# A minibinder for the TMEM205-like domain-containing protein of Pichia

Target sequence: MSFLLPIHILTYGYTFGSTTFHSFVASIKGLEVLPRRQFGEFQGAVLPIQIITQSLAPVVIGATAPYTIPGVGLGLLLASSAGGAINWAWFTPLCNKLKDERWKLVDARFGGDNEKAVASGELKAIDKEFGKWHGMSMAANLVSILTITAYGFVLSGKLRVVP

Starting binder sequence: SLAAKAMALFMLIAIDLHLEQQIYDVEADIEEEEDAGGGDDDDEYYKELKEKLPFLKELQKKVRAKAAALAVEIEEEEEEEEEQ

Predicted starting complex, target first:
């Protein structure tokens, strides 16, 4: 029982800390300081790591609990994992495909000149479709983060502070 | 309960940060269209973005107001518990 607790706590801490930092600090600051294309490349490199974490870590958290997880806690872990898995299997691949098609069009037809490509109107359909799936991806990410945050309160309720 | 209110406050903060990211995305797309000479009546994508932005900002304002009100409730309850 007690040998599981360090693994449980560290897995939860990494999952909560890495996903909230990337989603709310790195992503927001990246939007502020990086050009659009470079921001997309950064997210293409880092976001898969977060999505894999969101999909798999709740399983490890559940398997390493040194206490009986209440039904609501199991539901929170399942919902958190499902948010990551839906992104991993569906929403993020579509976003990446649309992003790649967009920049290939900019490079092939406009010599890499994004402003000229946007002015042509040829990017509008791709950008609209990307916005749709990106919105769904962000919603799935939010569900995962909210449910893992709520699990932290379940975890807190199972821990006893001894003076 | 105080724990339930603390959880709700964390949730509102997360939703606020999520909305901020959406607002930045929409503002960046609007700026890109405007820099490229877009933003006329024929640009349906641009019009959708311009309609979406005030909706997101109003929603964020409401989330922030509710978070602020909840923070006050939490502080008041902590003071009452300390007095008991």
């Amino acid at each position: 029982m007690s040998f599981l607790l360090p693994i449980h706590i560290l897995t939860y801490g990494y999952t909560f800390g890495s996903t909230t930092f990337h989603s709310f600090v790195a992503s927001i600051k990246g939007l502020e300081v990086l050009p659009r294309r470079q921001f997309g490349e950064f997210q293409g490199a880092v976001l898969p790591i977060q999505i894999i974490t969101q999909s798999l870590a709740p399983v490890v958290i559940g398997a390493t609990a040194p206490y009986t997880i209440p039904g609501v806690g199991l539901g929170l872990l399942l919902a958190s994992s499902a948010g990551g898995a839906i992104n991993w299997a569906w929403f993020t691949p579509l976003c990446n495909k649309l992003k790649d098609e967009r920049w290939k069009l900019v490079d092939a037809r406009f010599g890499g000149d994004n402003e000229k490509a946007v002015a042509s109107g040829e990017l509008k359909a791709i950008d609209k479709e990307f916005g749709k799936w990106h919105g769904m991806s962000m919603a799935a990410n939010l569900v995962s983060i909210l449910t893992i945050t709520a699990y932290g309160f379940v975890l807190s309720g199972k821990l006893r502070v001894v003076p | 309960s105080l724990a339930a209110k603390a959880m709700a406050l964390f949730m509102l903060i997360a939703i606020d940060l999520h909305l901020e990211q959406q607002i930045y995305d929409v503002e960046a797309d609007i700026e890109e269209e405007e820099d490229a000479g877009g933003g006329d009546d024929d640009d349906e994508y641009y019009k959708e973005l311009k309609e979406k932005l005030p909706f997101l900002k109003e929603l964020q304002k409401k989330v922030r107001a509710k978070a602020a009100a909840l923070a006050v409730e939490i502080e008041e309850e902590e003071e009452e518990e300390e007095e008991q």

All structures and binding outcomes here come from computation, not from experiment.

## Leu17Met/Asp43Gln

The first variant modeled is Leu17Met/Asp43Gln, and it appears to impair binding. Methionine rests against target Phe24 as leucine does, but Gln43 gives up the aspartate's salt bridge to target Lys124, and binder Glu33 loses its bridge to the same lysine. Lost charge pairing is the likelier cause. The starting design remains the template, the best design so far, on which the next variant is built.

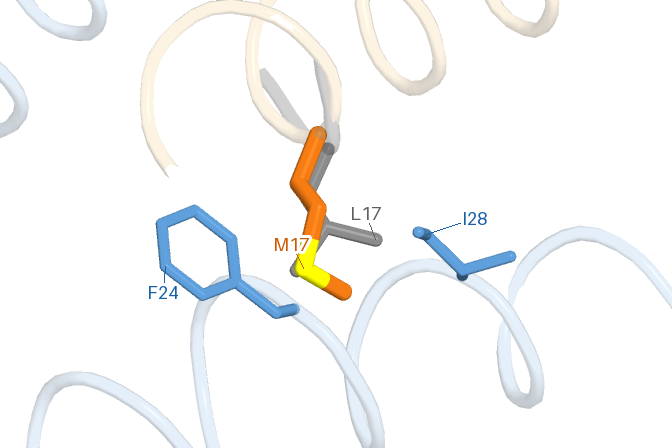
Leu17Met, with the old side chain in gray, the new one in orange, and target Phe24 and Ile28 in blue. Throughout, dashed lines are the polar contacts of just the one model drawn; only those that persist from model to model count as bonds in the text.

## Ile15Leu/Asp35Trp

Ile15Leu/Asp35Trp sharply lowers predicted affinity. In the template's first helix, Ile15 has no stable contact with the target and Asp35 only grazes target Glu115. The variant cannot be placed reliably on the target, so its contacts offer no explanation, and it is set aside.

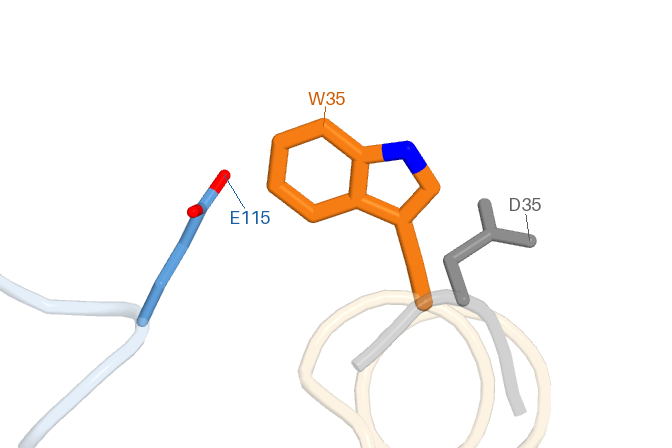
Asp35Trp beside target Glu115.

## Asp25His/Glu48Trp

The binder is modified through Asp25His/Glu48Trp, and its computed affinity falls. Binder position 25 is marginal with either side chain. In the second helix, Glu48 forms a salt bridge with target Lys128, whereas the uncharged tryptophan finds no lasting partner, which probably explains the decline. The template is unchanged.

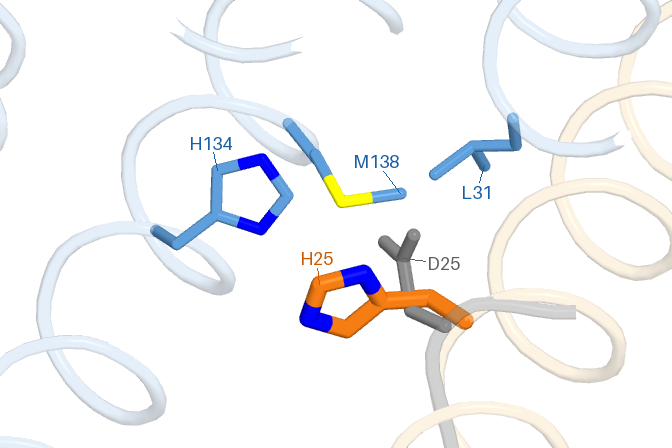
Asp25His with target Leu31, His134 and Met138.

## Met11Leu/Ala14Leu

Following Met11Leu/Ala14Leu, the binder is predicted to bind more strongly. Leu11 keeps target Leu146 and exchanges Ala150 for Thr149. Where Ala14 reaches only target Phe24, Leu14 also meets Leu146 and Thr149. Along the same helix, binder Phe10 gains target Phe153 and binder Gln21 gains target Ile28. In return, binder Ala6 eases away from Phe153, and binder Tyr24 loses Ile28 and a hydrogen bond to target Glu32.

Fuller coverage of a largely nonpolar surface plausibly outweighs these losses, though neither leucine can be credited alone. This variant becomes the template.

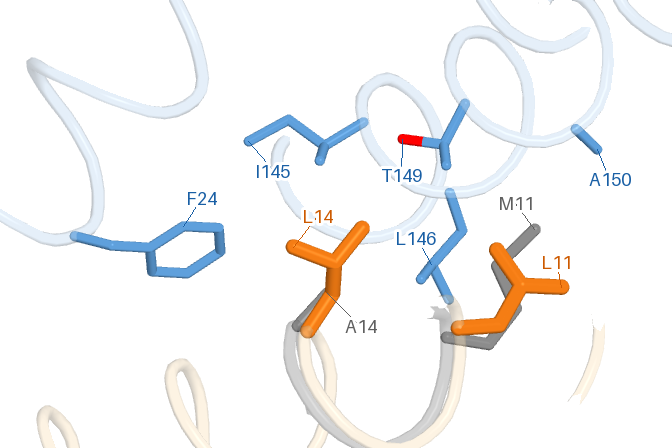
Met11Leu/Ala14Leu among target Phe24, Ile145, Leu146, Thr149 and Ala150.

## Glu32Gly/Tyr45Phe

Under Glu32Gly/Tyr45Phe, predicted affinity goes down. Binder Glu32 forms salt bridges with target Arg36 and Arg102, hydrogen-bonds to Asn114 and lies against Val118. Glycine retains only a faint touch on the valine. Since Phe45 preserves the tyrosine's contacts with target Asp127 and Lys128, the missing carboxylate is the probable cause. Neither mutation is kept.

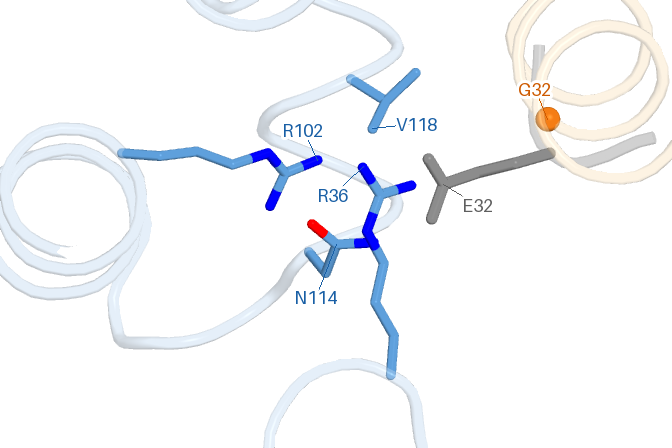
Glu32Gly with target Arg36, Arg102, Asn114 and Val118.

## Leu14Val/Ala36Leu

Modeled next is Leu14Val/Ala36Leu, which appears to impair binding severely. The shorter Val14 holds target Phe24 and Leu146 but no longer reaches Thr149. Leu36 stays on target Val118 while trading Ala119 for Glu115. Nearby, the salt bridges from binder Glu32 to target Arg102 and from binder Glu33 to target Lys124 disappear. Thinner packing at position 14 and disruptive bulk at 36 may both contribute, and the template stands.

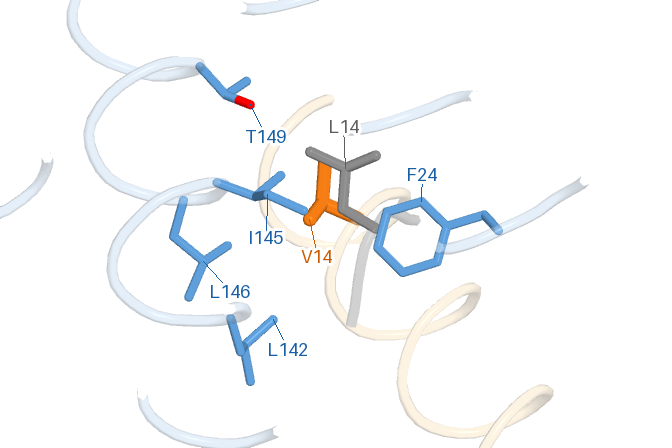
Leu14Val among target Phe24, Leu142, Ile145, Leu146 and Thr149.

## Ala3Val/Gln21Met

Ala3Val/Gln21Met leaves predicted affinity about the same. Val3, like alanine, only brushes target Phe153, and Met21 takes over the glutamine's contacts with target Ile28 and Met138. This suggests that an amide is not essential at binder position 21. The variant is not carried forward.

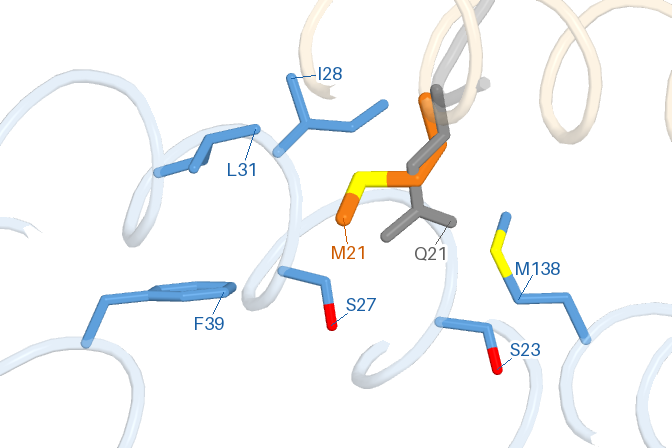
Gln21Met with target Ser23, Ser27, Ile28, Leu31, Phe39 and Met138.

## Glu32Thr/Tyr45Asn

With Glu32Thr/Tyr45Asn in place, computed affinity falls. Thr32 still touches target Val118 but makes none of the glutamate's polar links to Arg36, Arg102 and Asn114. Asn45 loses the aromatic ring's contacts with target Asp127 and Lys128, and binder Glu33 no longer pairs with target Lys124. Either mutation could account for the result, and both are dropped.

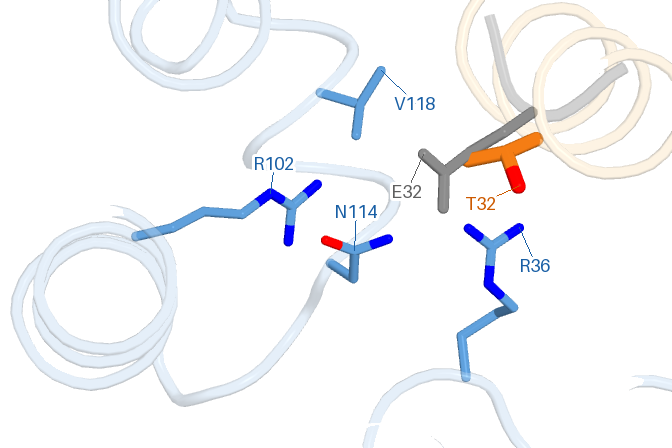
Glu32Thr with target Arg36, Arg102, Asn114 and Val118.

## Gln21Glu/Glu32Arg

Following Gln21Glu/Glu32Arg, the binder is expected to bind more weakly. Glu21 keeps the contacts with target Ile28 and Met138. Arg32, however, abandons the glutamate's polar network and sets a positive charge against target Arg36, while binder Glu33 loses its bridge to target Lys124. Replacing attraction with repulsion is the likely penalty, and the template is retained.

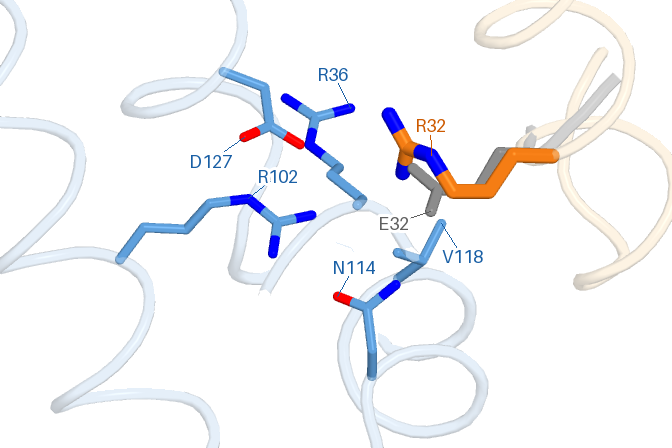
Glu32Arg with target Arg36, Arg102, Asn114, Val118 and Asp127.

## Ala6Leu/Met7Ser

Under Ala6Leu/Met7Ser, modeled affinity goes down steeply. Near the start of the first helix, Met7 spans target Ala150 and Phe153, whereas the small, polar serine reaches only Phe153. Leu6 loses the alanine's glancing contact with that ring. Removing methionine's long nonpolar chain seems the larger change, although the pair does not isolate it. Neither mutation is adopted.

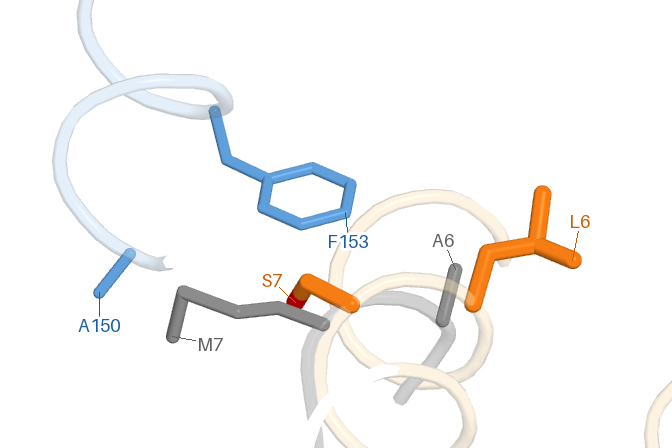
Ala6Leu/Met7Ser beside target Ala150 and Phe153.

## Ala6Lys/Val26Thr

The case modeled here is Ala6Lys/Val26Thr, and it appears to enhance binding. Lys6 skims target Phe153 much as alanine does, and binder position 26 has no persistent target contact before or after. Both positions become more polar, but the contacts do not explain the gain. Both mutations enter the template.

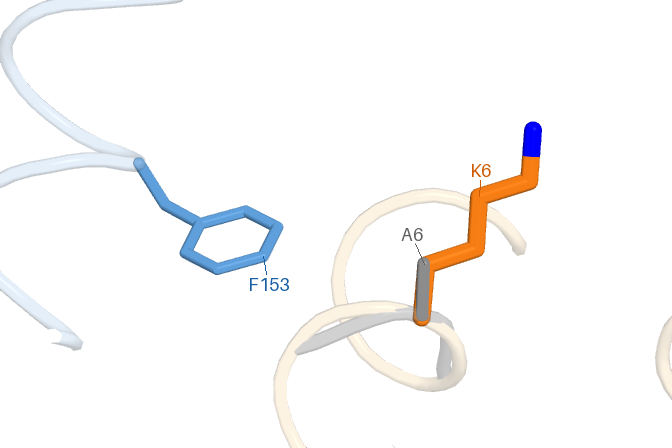
Ala6Lys beside target Phe153.

## Glu32Asn/Glu44Ile

Glu32Asn/Glu44Ile lowers predicted affinity. Shorter than glutamate and neutral, Asn32 forms no salt bridges and sits only loosely near target Arg36, Asn114 and Val118. Ile44 adds a marginal touch on target Lys128, where Glu44 has no regular partner. Polarity alone seems insufficient at binder position 32, and the template stays as it is.

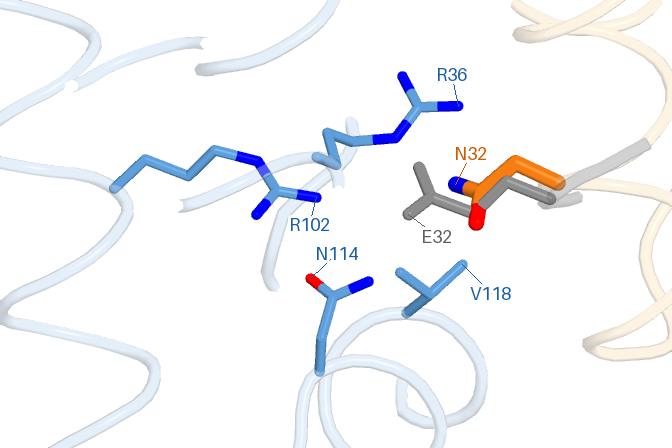
Glu32Asn with target Arg36, Arg102, Asn114 and Val118.

## Met7Val/Glu33Ser

The binder is altered through Met7Val/Glu33Ser, and its computed affinity falls sharply. Val7, like serine before it, keeps target Phe153 but misses Ala150, suggesting that reach matters here even for a nonpolar side chain. Ser33 also forfeits the salt bridge to target Lys124, and binder Gln21 loses target Met138, so the cost may be shared. The variant is discarded.

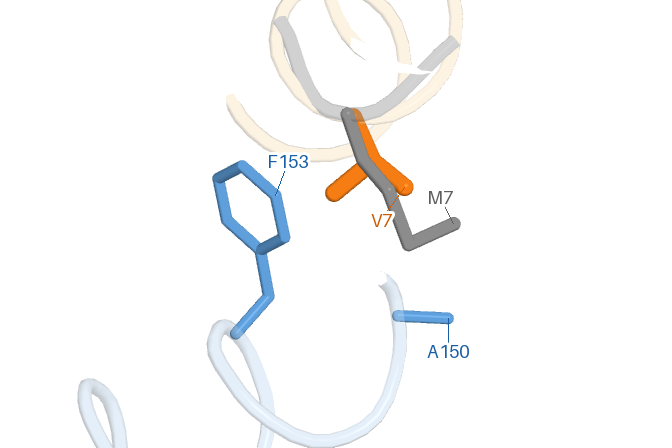
Met7Val beside target Ala150 and Phe153.

## Gln22Asn/Glu33Asp

After Gln22Asn/Glu33Asp, binding is predicted to be weaker. Each side chain is shortened by a methylene group, yet Asn22 still meets target Met138, and Asp33 still pairs with target Lys124 while avoiding the like charge of Asp127. Binder Glu44 even gains a salt bridge to target Lys128. These contacts leave the decline unexplained, and the template keeps the longer residues.

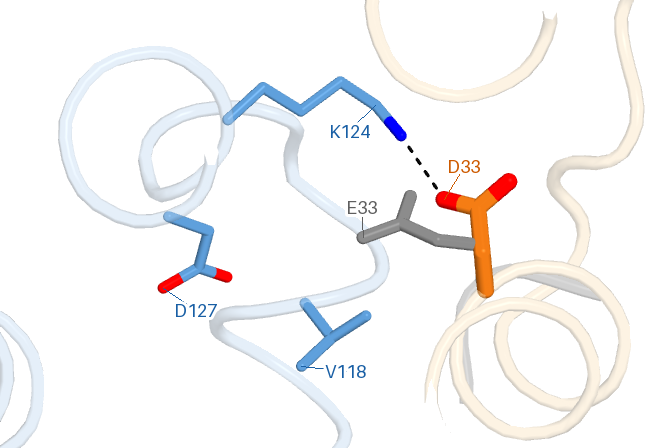
Glu33Asp with target Val118, Lys124 and Asp127.

## Ala3His/Tyr24Arg

Under Ala3His/Tyr24Arg, predicted affinity goes up. Where alanine scarcely reaches target Phe153, His3 lies against it and hydrogen-bonds to its backbone. Binder Tyr24 leans on target Leu31 and Glu32, while arginine supplies a complementary charge and forms a salt bridge with that glutamate. The backbone of binder Ala28 also gains a hydrogen bond to target Arg36. Both mutations plausibly help, and the variant becomes the template.

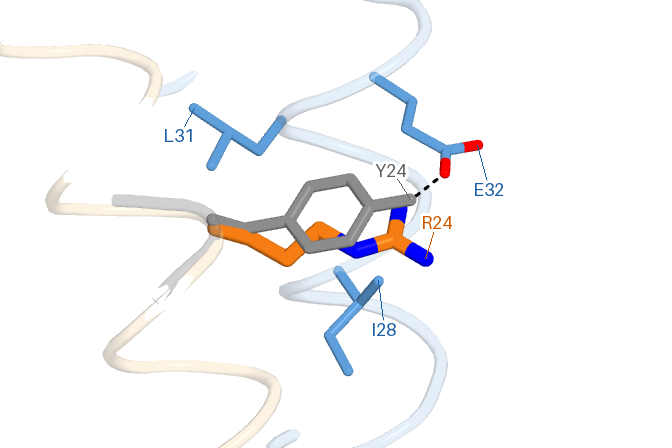
Tyr24Arg with target Ile28, Leu31 and Glu32.

## Leu17Met/Asp25Gln

When Leu17Met/Asp25Gln is modeled, binding appears essentially unaffected. Met17 again preserves the contact with target Phe24, and Gln25 settles against target Leu31, which aspartate only grazes. Binder Gln21 gains a hydrogen bond to the backbone of target Ser23, but binder Ala28 loses its bond to target Arg36. The changes may offset one another, and the template is not replaced.

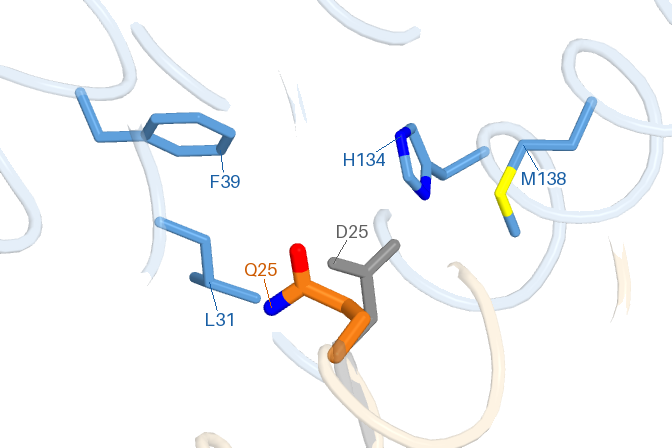
Asp25Gln with target Leu31, Phe39, His134 and Met138.

## Phe10Thr/Lys47Arg

Phe10Thr/Lys47Arg keeps computed affinity roughly unchanged. Thr10 retains target Phe153 but loses the phenylalanine's contacts with Phe16 and Thr149, while binder position 47 stays out of the interface. A new salt bridge from binder Glu44 to target Lys128 may compensate, or the ring may matter less than its contacts suggest. Neither mutation is taken up.

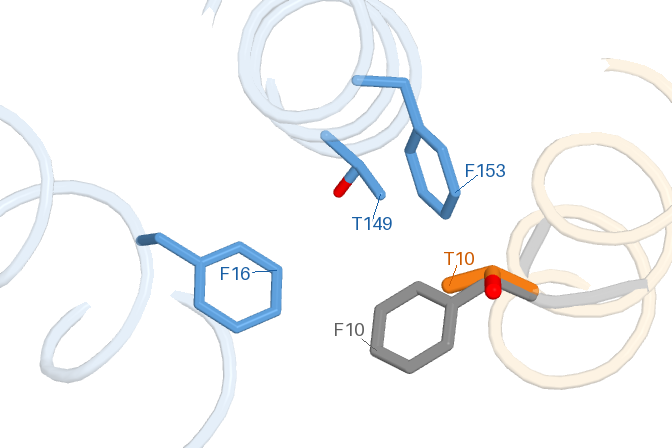
Phe10Thr with target Phe16, Thr149 and Phe153.

## The resulting design

The best design overall carries Ala3His/Ala6Lys/Met11Leu/Ala14Leu/Tyr24Arg/Val26Thr. It is predicted to bind far better than the starting design, and its interface is modeled with confidence.

Final binder sequence: SLHAKKMALFLLILIDLHLEQQIRDTEADIEEEEDAGGGDDDDEYYKELKEKLPFLKELQKKVRAKAAALAVEIEEEEEEEEEQ

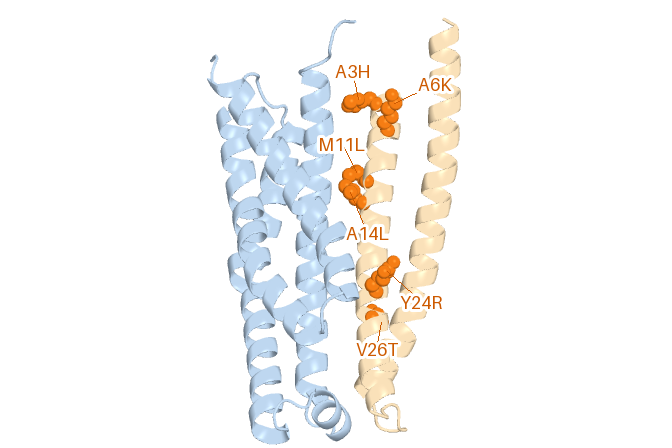
The final complex, with the target in pale blue, the binder in pale orange and the side chains that differ from the start as orange spheres.

## What the predictions favor

The predictions favor a long helix that is nonpolar toward its start and acidic toward its end. The nonpolar stretch needs side chains with reach: binder Met7 across target Ala150 and Phe153, and binder Leu11 and Leu14 over the surface formed by target Phe24, Leu146 and Thr149. Histidine at binder position 3 adds a hydrogen bond at the edge of this patch, and arginine at 24 complements target Glu32, although these two are assessed only together. Binder positions 10, 17 and 21 appear more tolerant, and the Lys6/Thr26 pair is favored for no evident structural reason.

In the acidic stretch, the clearest preference is for binder Glu32, facing target Arg102 and Asn114 near Arg36. Every variant that replaces it has lower predicted affinity, though each carries a second mutation. Binder Asp29 pairs with target Arg36, binder Glu33 and Asp43 with target Lys124, and binder Glu48 with target Lys128, with the binder's Tyr45 lying against these lysines. Within the limits of paired mutations, the predictions argue against shorter side chains at binder positions 7 and 14, bulk at 36, a neutral or positive residue at 32, and removal of the acids that meet the target's lysines.